A lone tryptophan, set where a long loop runs into a helix, marks the site studied here on the UPF0223 protein YfdD from Bacilli. The binder was a nanobody, numbered sequentially along its chain rather than by an antibody scheme. All structures and outcomes were computed predictions, and none was measured in a laboratory.

Target sequence: MKENYNYPLDLSWSTTEMTEVLSFFNQVEKFYESKVEKEVFLESYNAFKKIVPSKMQEKQLGRDFELSSGYSLYHAVKEVKASGKRFVSADKA

Starting nanobody, the first working design: QLQLVESGGGLVQAGGSMRLSCAASRNIADYVVGWHRQAPGKQRELVAKILGSFAAYADSVKGRFTISRDNTKNTVYLQMNSLKVEDTAVYYCAADPPYSPTRYWGQGTQVTVSS

Co-folded model of the target and the binder:
């Protein structure tokens, strides 16, 4: 269940950076729980990557997020990138 | 104008628990809210912060402190467990609106941990 999940967050991030990271993680949750628009999802991912450019840090955040939520950042990004559809969902993969 | 009021501080024995509250005068659901503390003779330090379901903690309190929020009450909490004498400080909440350099502070609440 997703109730009271405490997703990992870097203490050093600015308020703006936290807001952008949250926006991307909300897109990942929406991918699993309903559906996302591909362009909007990838735009939020690109903003997230500017804050977390290291693949190692991205993988660590993804592991922590998956432990908390059950949702995989890697899988969501991979599926959305590969899809030719405007709207993409984990349920339809 | 946003007003923040901390409460719940006091005296507690080492190993004990205490919950601090930070009540906001208006909706802060999209604000980043943090707990800071300042021990005598020390600089104020960020202890924990929260945005939505996302939380972060200083290494010195990980596993012992939990930040949470109740948006229906415009209140953010800090649950402090396994308290140590080193946790003695004045605790302040701070709230930052998104995309703004503005930060609002509460007046602070004293936490004293005795051995």
């Amino acid at each position: 269940m997703k109730e009271n999940y405490n997703y990992p967050l870097d203490l050093s991030w600015s308020t703006t950076e936290m807001t952008e990271v949250l926006s991307f993680f909300n897109q990942v949750e929406k991918f699993y729980e309903s559906k996302v628009e591909k362009e909007v999802f990838l735009e939020s991912y690109n903003a997230f990557k500017k804050i977390v450019p290291s693949k190692m840090q991205e993988k660590q955040l993804g592991r922590d997020f998956e432990l908390s939520s059950g949702y995989s950042l890697y899988h969501a990004v991979k599926e959305v990138k590969a899809s030719g559809k405007r709207f993409v969902s984990a349920d339809k993969a | 104008q946003l007003q923040l009021v901390e409460s719940g501080g006091g005296l507690v024995q080492a190993g004990g628990s205490m919950r601090l509250s930070c009540a906001a005068s208006r909706n802060i659901a999209d604000y980043v809210v943090g707990w800071h503390r300042q021990a005598p003779g020390k600089q104020r330090e960020l202890v924990a912060k929260i945005l939505g379901s996302f939380a972060a903690y200083a290494d010195s309190v990980k596993g012992r402190f939990t930040i949470s929020r109740d948006n229906t009450k415009n209140t953010v909490y800090l649950q402090m467990n396994s308290l140590k004498v080193e946790d003695t400080a004045v605790y302040y909440c701070a709230a930052d609106p998104p995309y703004s350099p503005t930060r609002y502070w509460g007046q602070g609440t004293q936490v004293t941990v005795s051995s």

## Variant 1

Phe54Ile, in CDR2, was predicted to be tolerated. The phenylalanine had rested against target Tyr7, Leu9, Leu22 and Phe25. Isoleucine kept these partners and added target Val21, suggesting that a branched hydrophobic side chain could stand in for the ring. The change was not kept.

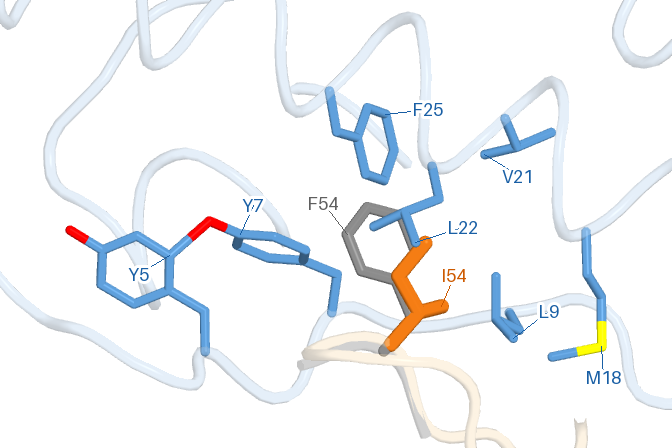
Phe54Ile, with the old side chain gray, the new one orange and target residues blue, including Tyr7, Leu9, Val21 and Leu22. Throughout, dashed lines are the polar contacts of just the one model drawn; only those that persist from model to model count as bonds in the text.

## Variant 2

Leu51Phe, also in CDR2, scored below the working design. Leucine had lain against Met18, Thr19 and Leu22 on the target helix. The variant could not be placed reliably, so crowding by the ring was only a possible explanation.

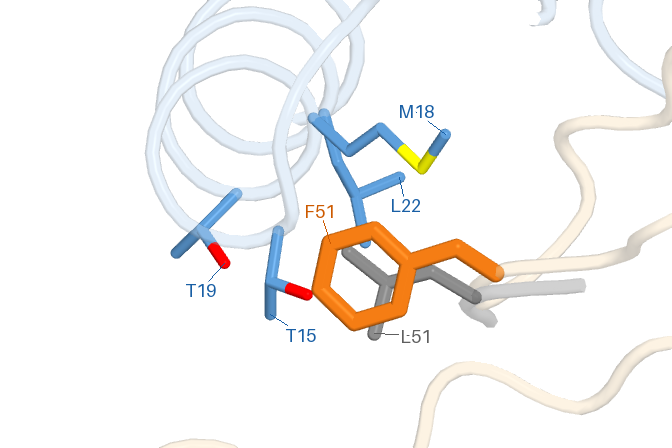
Leu51Phe beside target Thr15, Met18, Thr19 and Leu22.

## Variant 3

Leu51Thr was predicted to diminish binding and likewise left the pose uncertain. A shorter, polar side chain probably covered target Met18 and Leu22 less well. Both replacements suggested that leucine's size and shape suited the helix.

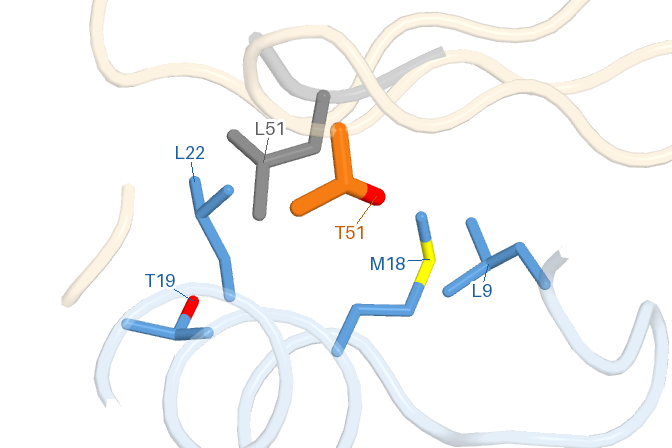
Leu51Thr laid onto the earlier pose, with target Met18, Thr19 and Leu22.

## Variant 4

Phe54Val was predicted to be damaging. No dependable pose emerged. Valine may have been too short to span the hydrophobic patch from target Tyr7 to Phe25, as phenylalanine and isoleucine had done.

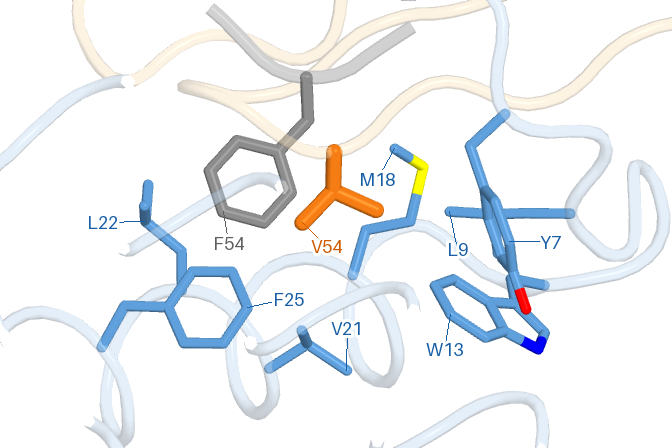
Phe54Val among target Tyr7, Leu9, Leu22 and Phe25.

## Variant 5

Val32Gly, in CDR1, was predicted to boost binding and was carried forward. Valine had pressed against target Thr15 and Met18, whereas glycine only grazed Thr15. The pose shifted: binder Lys49 gained a hydrogen bond to target Thr15, binder Pro98 settled against that threonine, and the backbone of binder Tyr99 hydrogen-bonded to target Thr16.

In exchange, Lys49 lost its packing and hydrogen bond with target Leu11, and binder Phe54 left target Phe25. Removing the side chain apparently let the start of the helix seat more favorably.

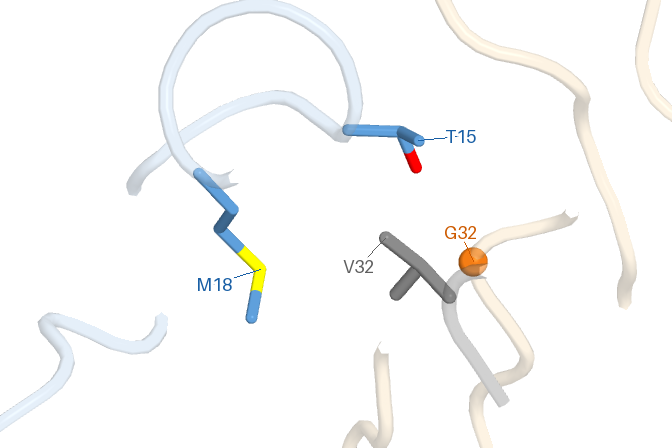
Val32Gly facing target Thr15 and Met18.

## Variant 6

Phe54Val, repeated with Gly32 present, scored level with the working design and was not adopted. Phenylalanine now met target Tyr5, Tyr7 and Leu22, while valine reached Tyr7 and Leu9. The contrast with variant 4 suggested that the shifted pose depended less on bulk here.

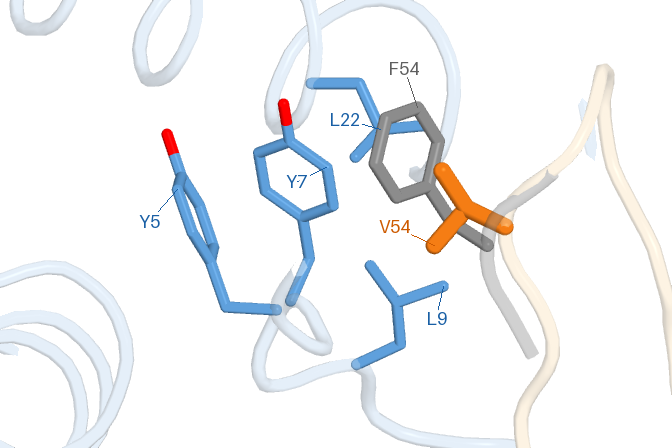
Phe54Val near target Tyr5, Tyr7, Leu9 and Leu22.

## Variant 7

Gly32His scored far below the working design. Glycine's light touch on target Thr15 gave way to an unreliable pose, plausibly because the ring had no room beside the helix.

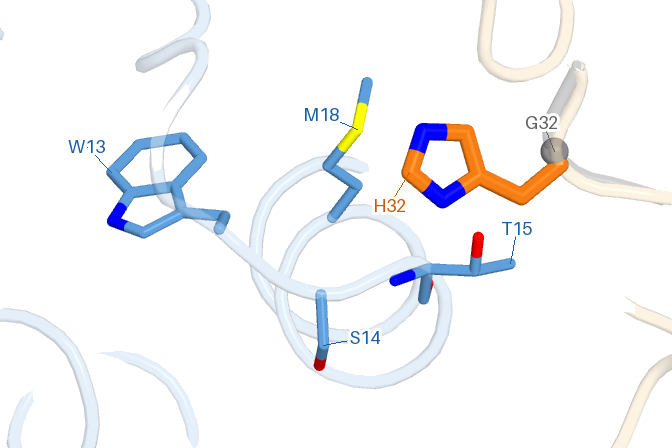
Gly32His laid onto the earlier pose, with target Trp13, Ser14, Thr15 and Met18.

## Variant 8

Ala55Ile and Ala56Ile, made together in CDR2, were predicted to be severely damaging. Ala55 had brushed target Tyr7 and Leu9, and Ala56 had nestled against target Leu9 and Leu11. Adjacent branched side chains might have crowded this loop, but the pose was uncertain and neither change could be blamed individually.

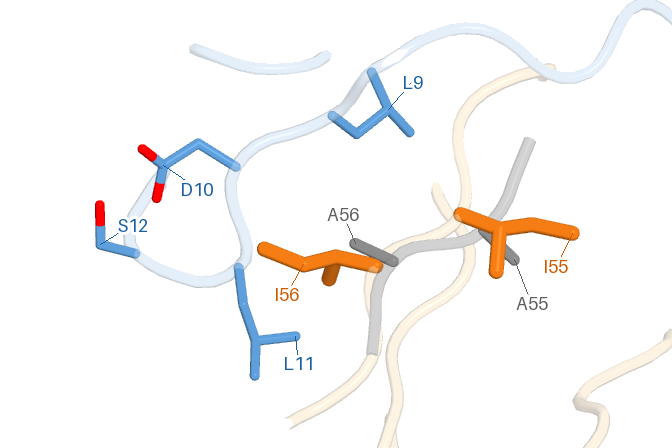
Ala55Ile and Ala56Ile laid onto the earlier pose, with target Leu9, Asp10 and Leu11.

## Variant 9

Phe54Tyr was predicted to be advantageous and entered the working design. The ring stayed against target Tyr7 and Leu22 and traded Tyr5 for Leu9. Tyrosine preserved aromatic packing while adding a hydroxyl that might suit a partly exposed edge, although no new hydrogen bond appeared at this stage.

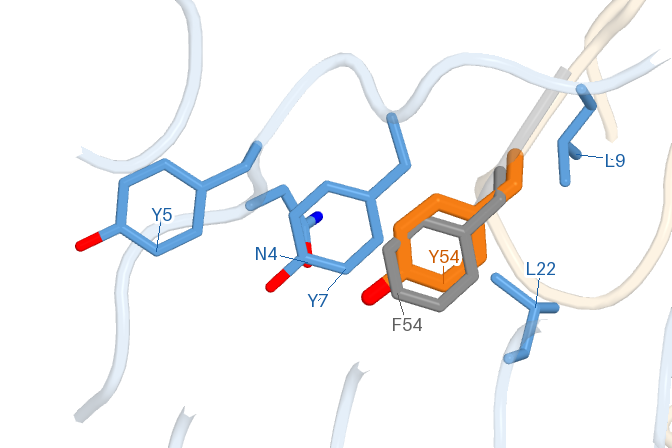
Phe54Tyr with target Tyr5, Tyr7, Leu9 and Leu22.

## Variant 10

Gly32Tyr was predicted to diminish binding sharply. As with histidine, no trustworthy pose was obtained, supporting the inference that the space beside target Thr15 could not hold a ring.

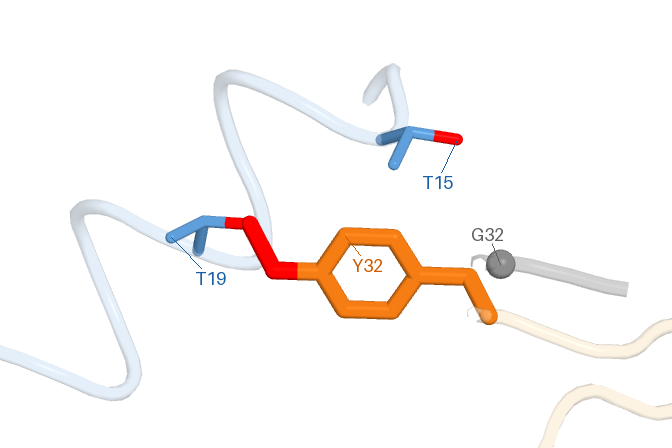
Gly32Tyr beside target Thr15 and Thr19.

## Variant 11

Arg103Glu, in CDR3, was predicted to be neutral and was not kept. Neither residue made lasting contact with the target, which probably explained why even a charge reversal mattered little.

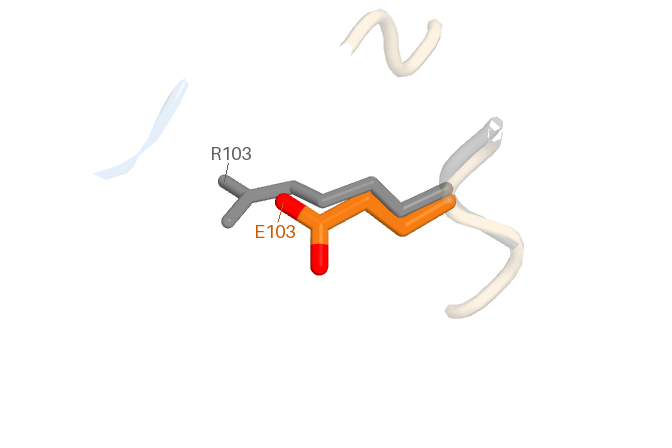
Arg103Glu, with no target residue close enough to draw.

## Variant 12

Gly52Tyr, in CDR2, scored above the working design and was retained. Glycine had no consistent partner, and tyrosine only skimmed target Leu22. The ring may have added some hydrophobic cover, but so faint a contact did not fully explain the gain.

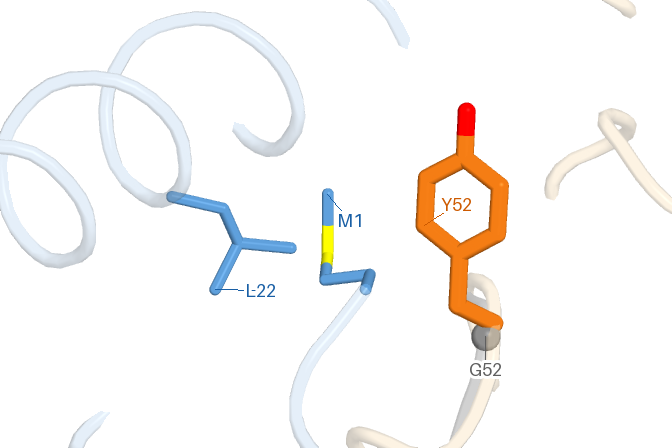
Gly52Tyr near target Met1 and Leu22.

## Variant 13

Ser100Asp, in CDR3, was predicted to be tolerated. Neither side chain engaged the target steadily, leaving the new negative charge without an evident partner. Serine stayed.

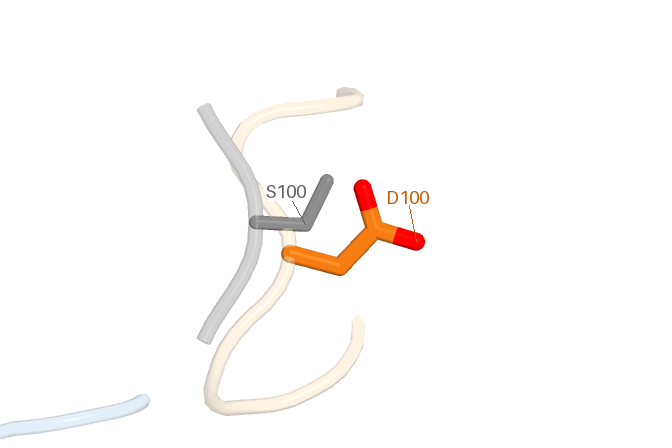
Ser100Asp, with no target residue within drawing range.

## Variant 14

Thr102Val left predicted binding essentially unchanged and was set aside. This CDR3 position lacked persistent target contacts before and after, so exchanging a hydroxyl for a methyl presumably buried nothing new at the interface.

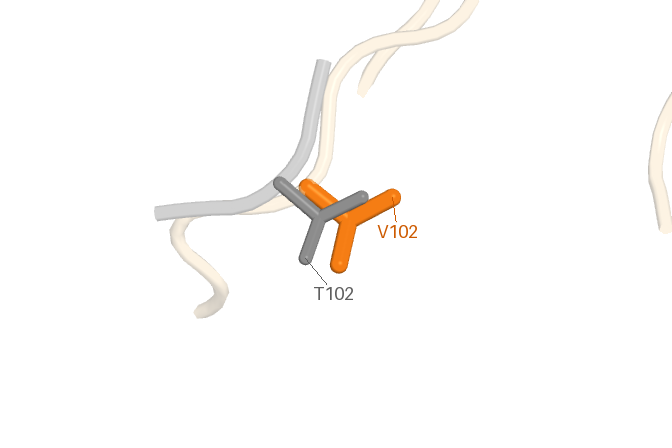
Thr102Val, with no target residue near enough to show.

## Variant 15

Ala55Gly in CDR2 and Pro97Leu in CDR3 were together predicted to be advantageous, and both were carried forward. Position 55 gave up glancing contacts with target Tyr5 and Leu9, while leucine grazed target Thr15 as proline had. Binder Tyr99 lost its packing against target Thr19. These contacts did not account for the gain. Greater backbone freedom might have helped, but neither change was tested alone.

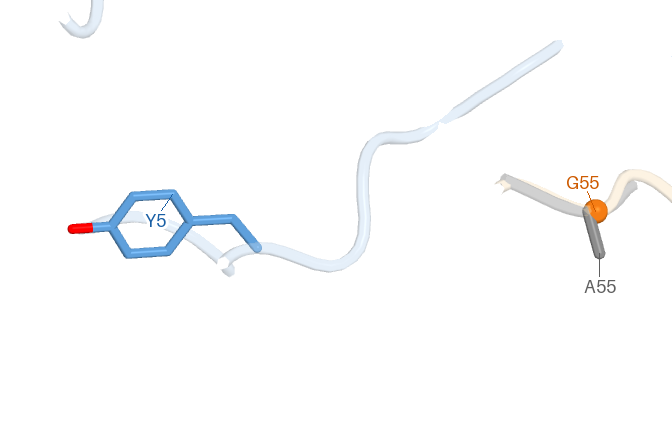
Ala55Gly near target Tyr5.

## Variant 16

Lys49Phe, in CDR2, was predicted to be strongly damaging. Lysine had hydrogen-bonded to target Thr15 and lain against Thr15 and Met18. Phenylalanine extended that packing to target Thr19 and Leu22 but could not supply the bond.

The pose moved, bringing binder Tyr52 and Tyr54 onto target Asn26 and Phe25, respectively. Binder Leu46 swapped target Leu11 for Thr15, binder Leu51 lost target Met18, and binder Pro98 lost target Thr15. The added packing apparently could not replace a polar anchor and the arrangement around it.

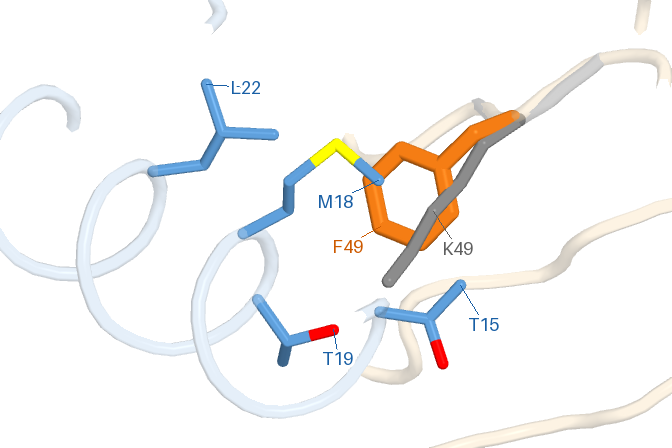
Lys49Phe, with the old binder laid onto the new pose beside target Thr15, Met18, Thr19 and Leu22.

## Variant 17

Ala56Tyr scored on a par with the working design and was not adopted. Alanine had contacted target Leu9 and Leu11; tyrosine kept Leu9 and hydrogen-bonded to the backbone of target Tyr7. Binder Tyr52 settled onto target Leu22, but binder Leu51 and Tyr54 withdrew from it, and Leu51 also left target Thr19. Gains and losses seemed to cancel.

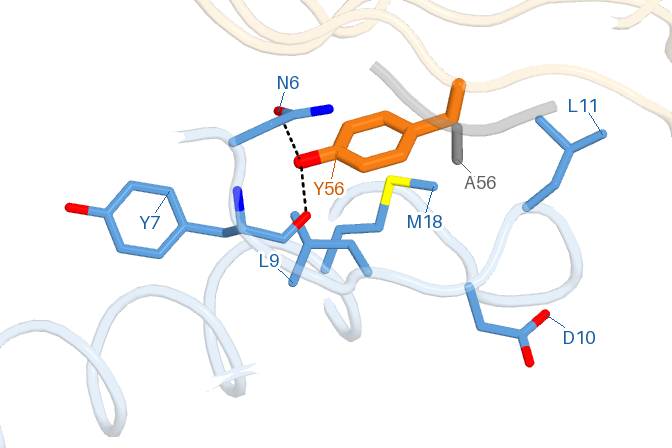
Ala56Tyr alongside target Tyr7, Leu9 and Leu11.

## Variant 18

Ala58Leu, in CDR2, was predicted to be tolerated. The longer side chain turned a marginal touch on target Leu11 into hydrophobic packing, perhaps too peripheral to matter. Alanine remained.

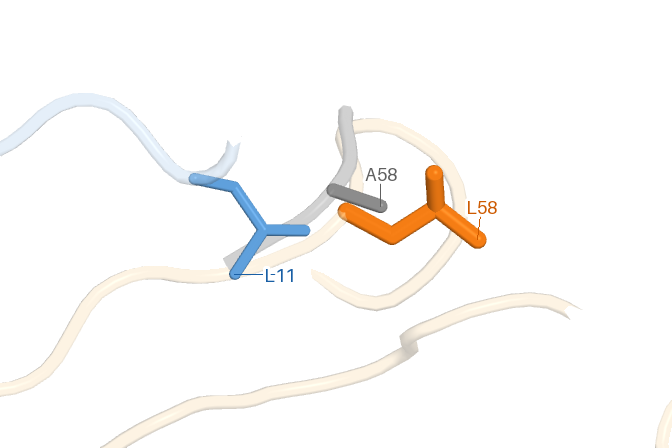
Ala58Leu beside target Leu11.

## Variant 19

Gly32Asn scored below the working design. Asparagine packed against and hydrogen-bonded to target Thr15, which glycine had scarcely reached. However, binder Lys49 left Thr15 for target Leu11 and Trp13, bonding to their backbones as in the starting design, and binder Tyr99 lost its packing with target Glu20. The new bond appeared to displace a more useful arrangement.

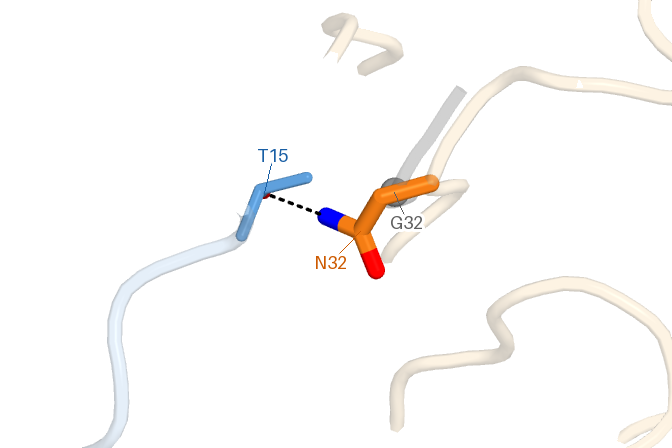
Gly32Asn facing target Thr15.

## The final design

The best design was variant 15, which scored far above the start and had a confidently predicted interface. It carried Val32Gly, Gly52Tyr, Phe54Tyr, Ala55Gly and Pro97Leu.

Final sequence: QLQLVESGGGLVQAGGSMRLSCAASRNIADYGVGWHRQAPGKQRELVAKILYSYGAYADSVKGRFTISRDNTKNTVYLQMNSLKVEDTAVYYCAADLPYSPTRYWGQGTQVTVSS

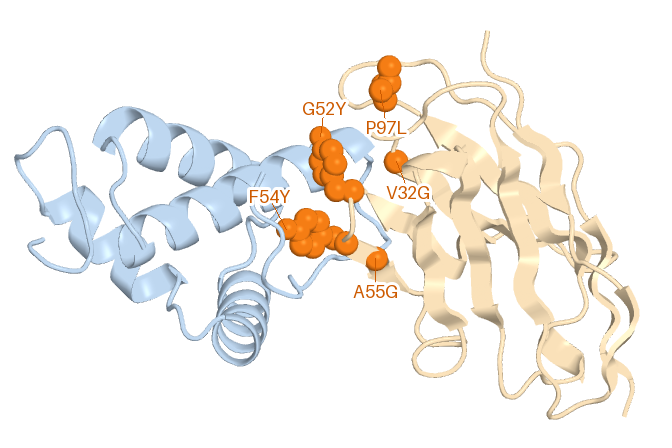
The whole final complex, with the target pale blue, the binder pale orange and side chains that differ from the start as orange spheres.

The predictions favored a binder that made room for the start of the target helix and met it with polar partners. Glycine did best at binder position 32, while binder Lys49 and Asp96 hydrogen-bonded to target Thr15. Binder Pro98 rested against target Thr15 and Thr19, and binder Tyr99 hydrogen-bonded to target Thr16 and Glu20. Positions 96, 98 and 99 were never varied, so their importance was inferred from contacts alone.

Beside this polar cluster, the predictions favored well-fitted hydrophobic cover: leucine at binder position 51 over target Met18, Thr19 and Leu22, and tyrosine at 54 across target Tyr7, Leu9 and Leu22. In the final model, binder Tyr52 and Tyr54 also contacted target Met1, and Tyr54 bonded to the backbone of target Lys2. Binder Leu46 and Ala56 covered target Leu11.

The changes tried at binder positions 58, 100, 102 and 103 made little difference. The predictions argued against side chains at 32, especially rings, against phenylalanine or threonine at 51, against paired isoleucines at 55 and 56, and against trading the hydrogen bond of Lys49 for aromatic bulk.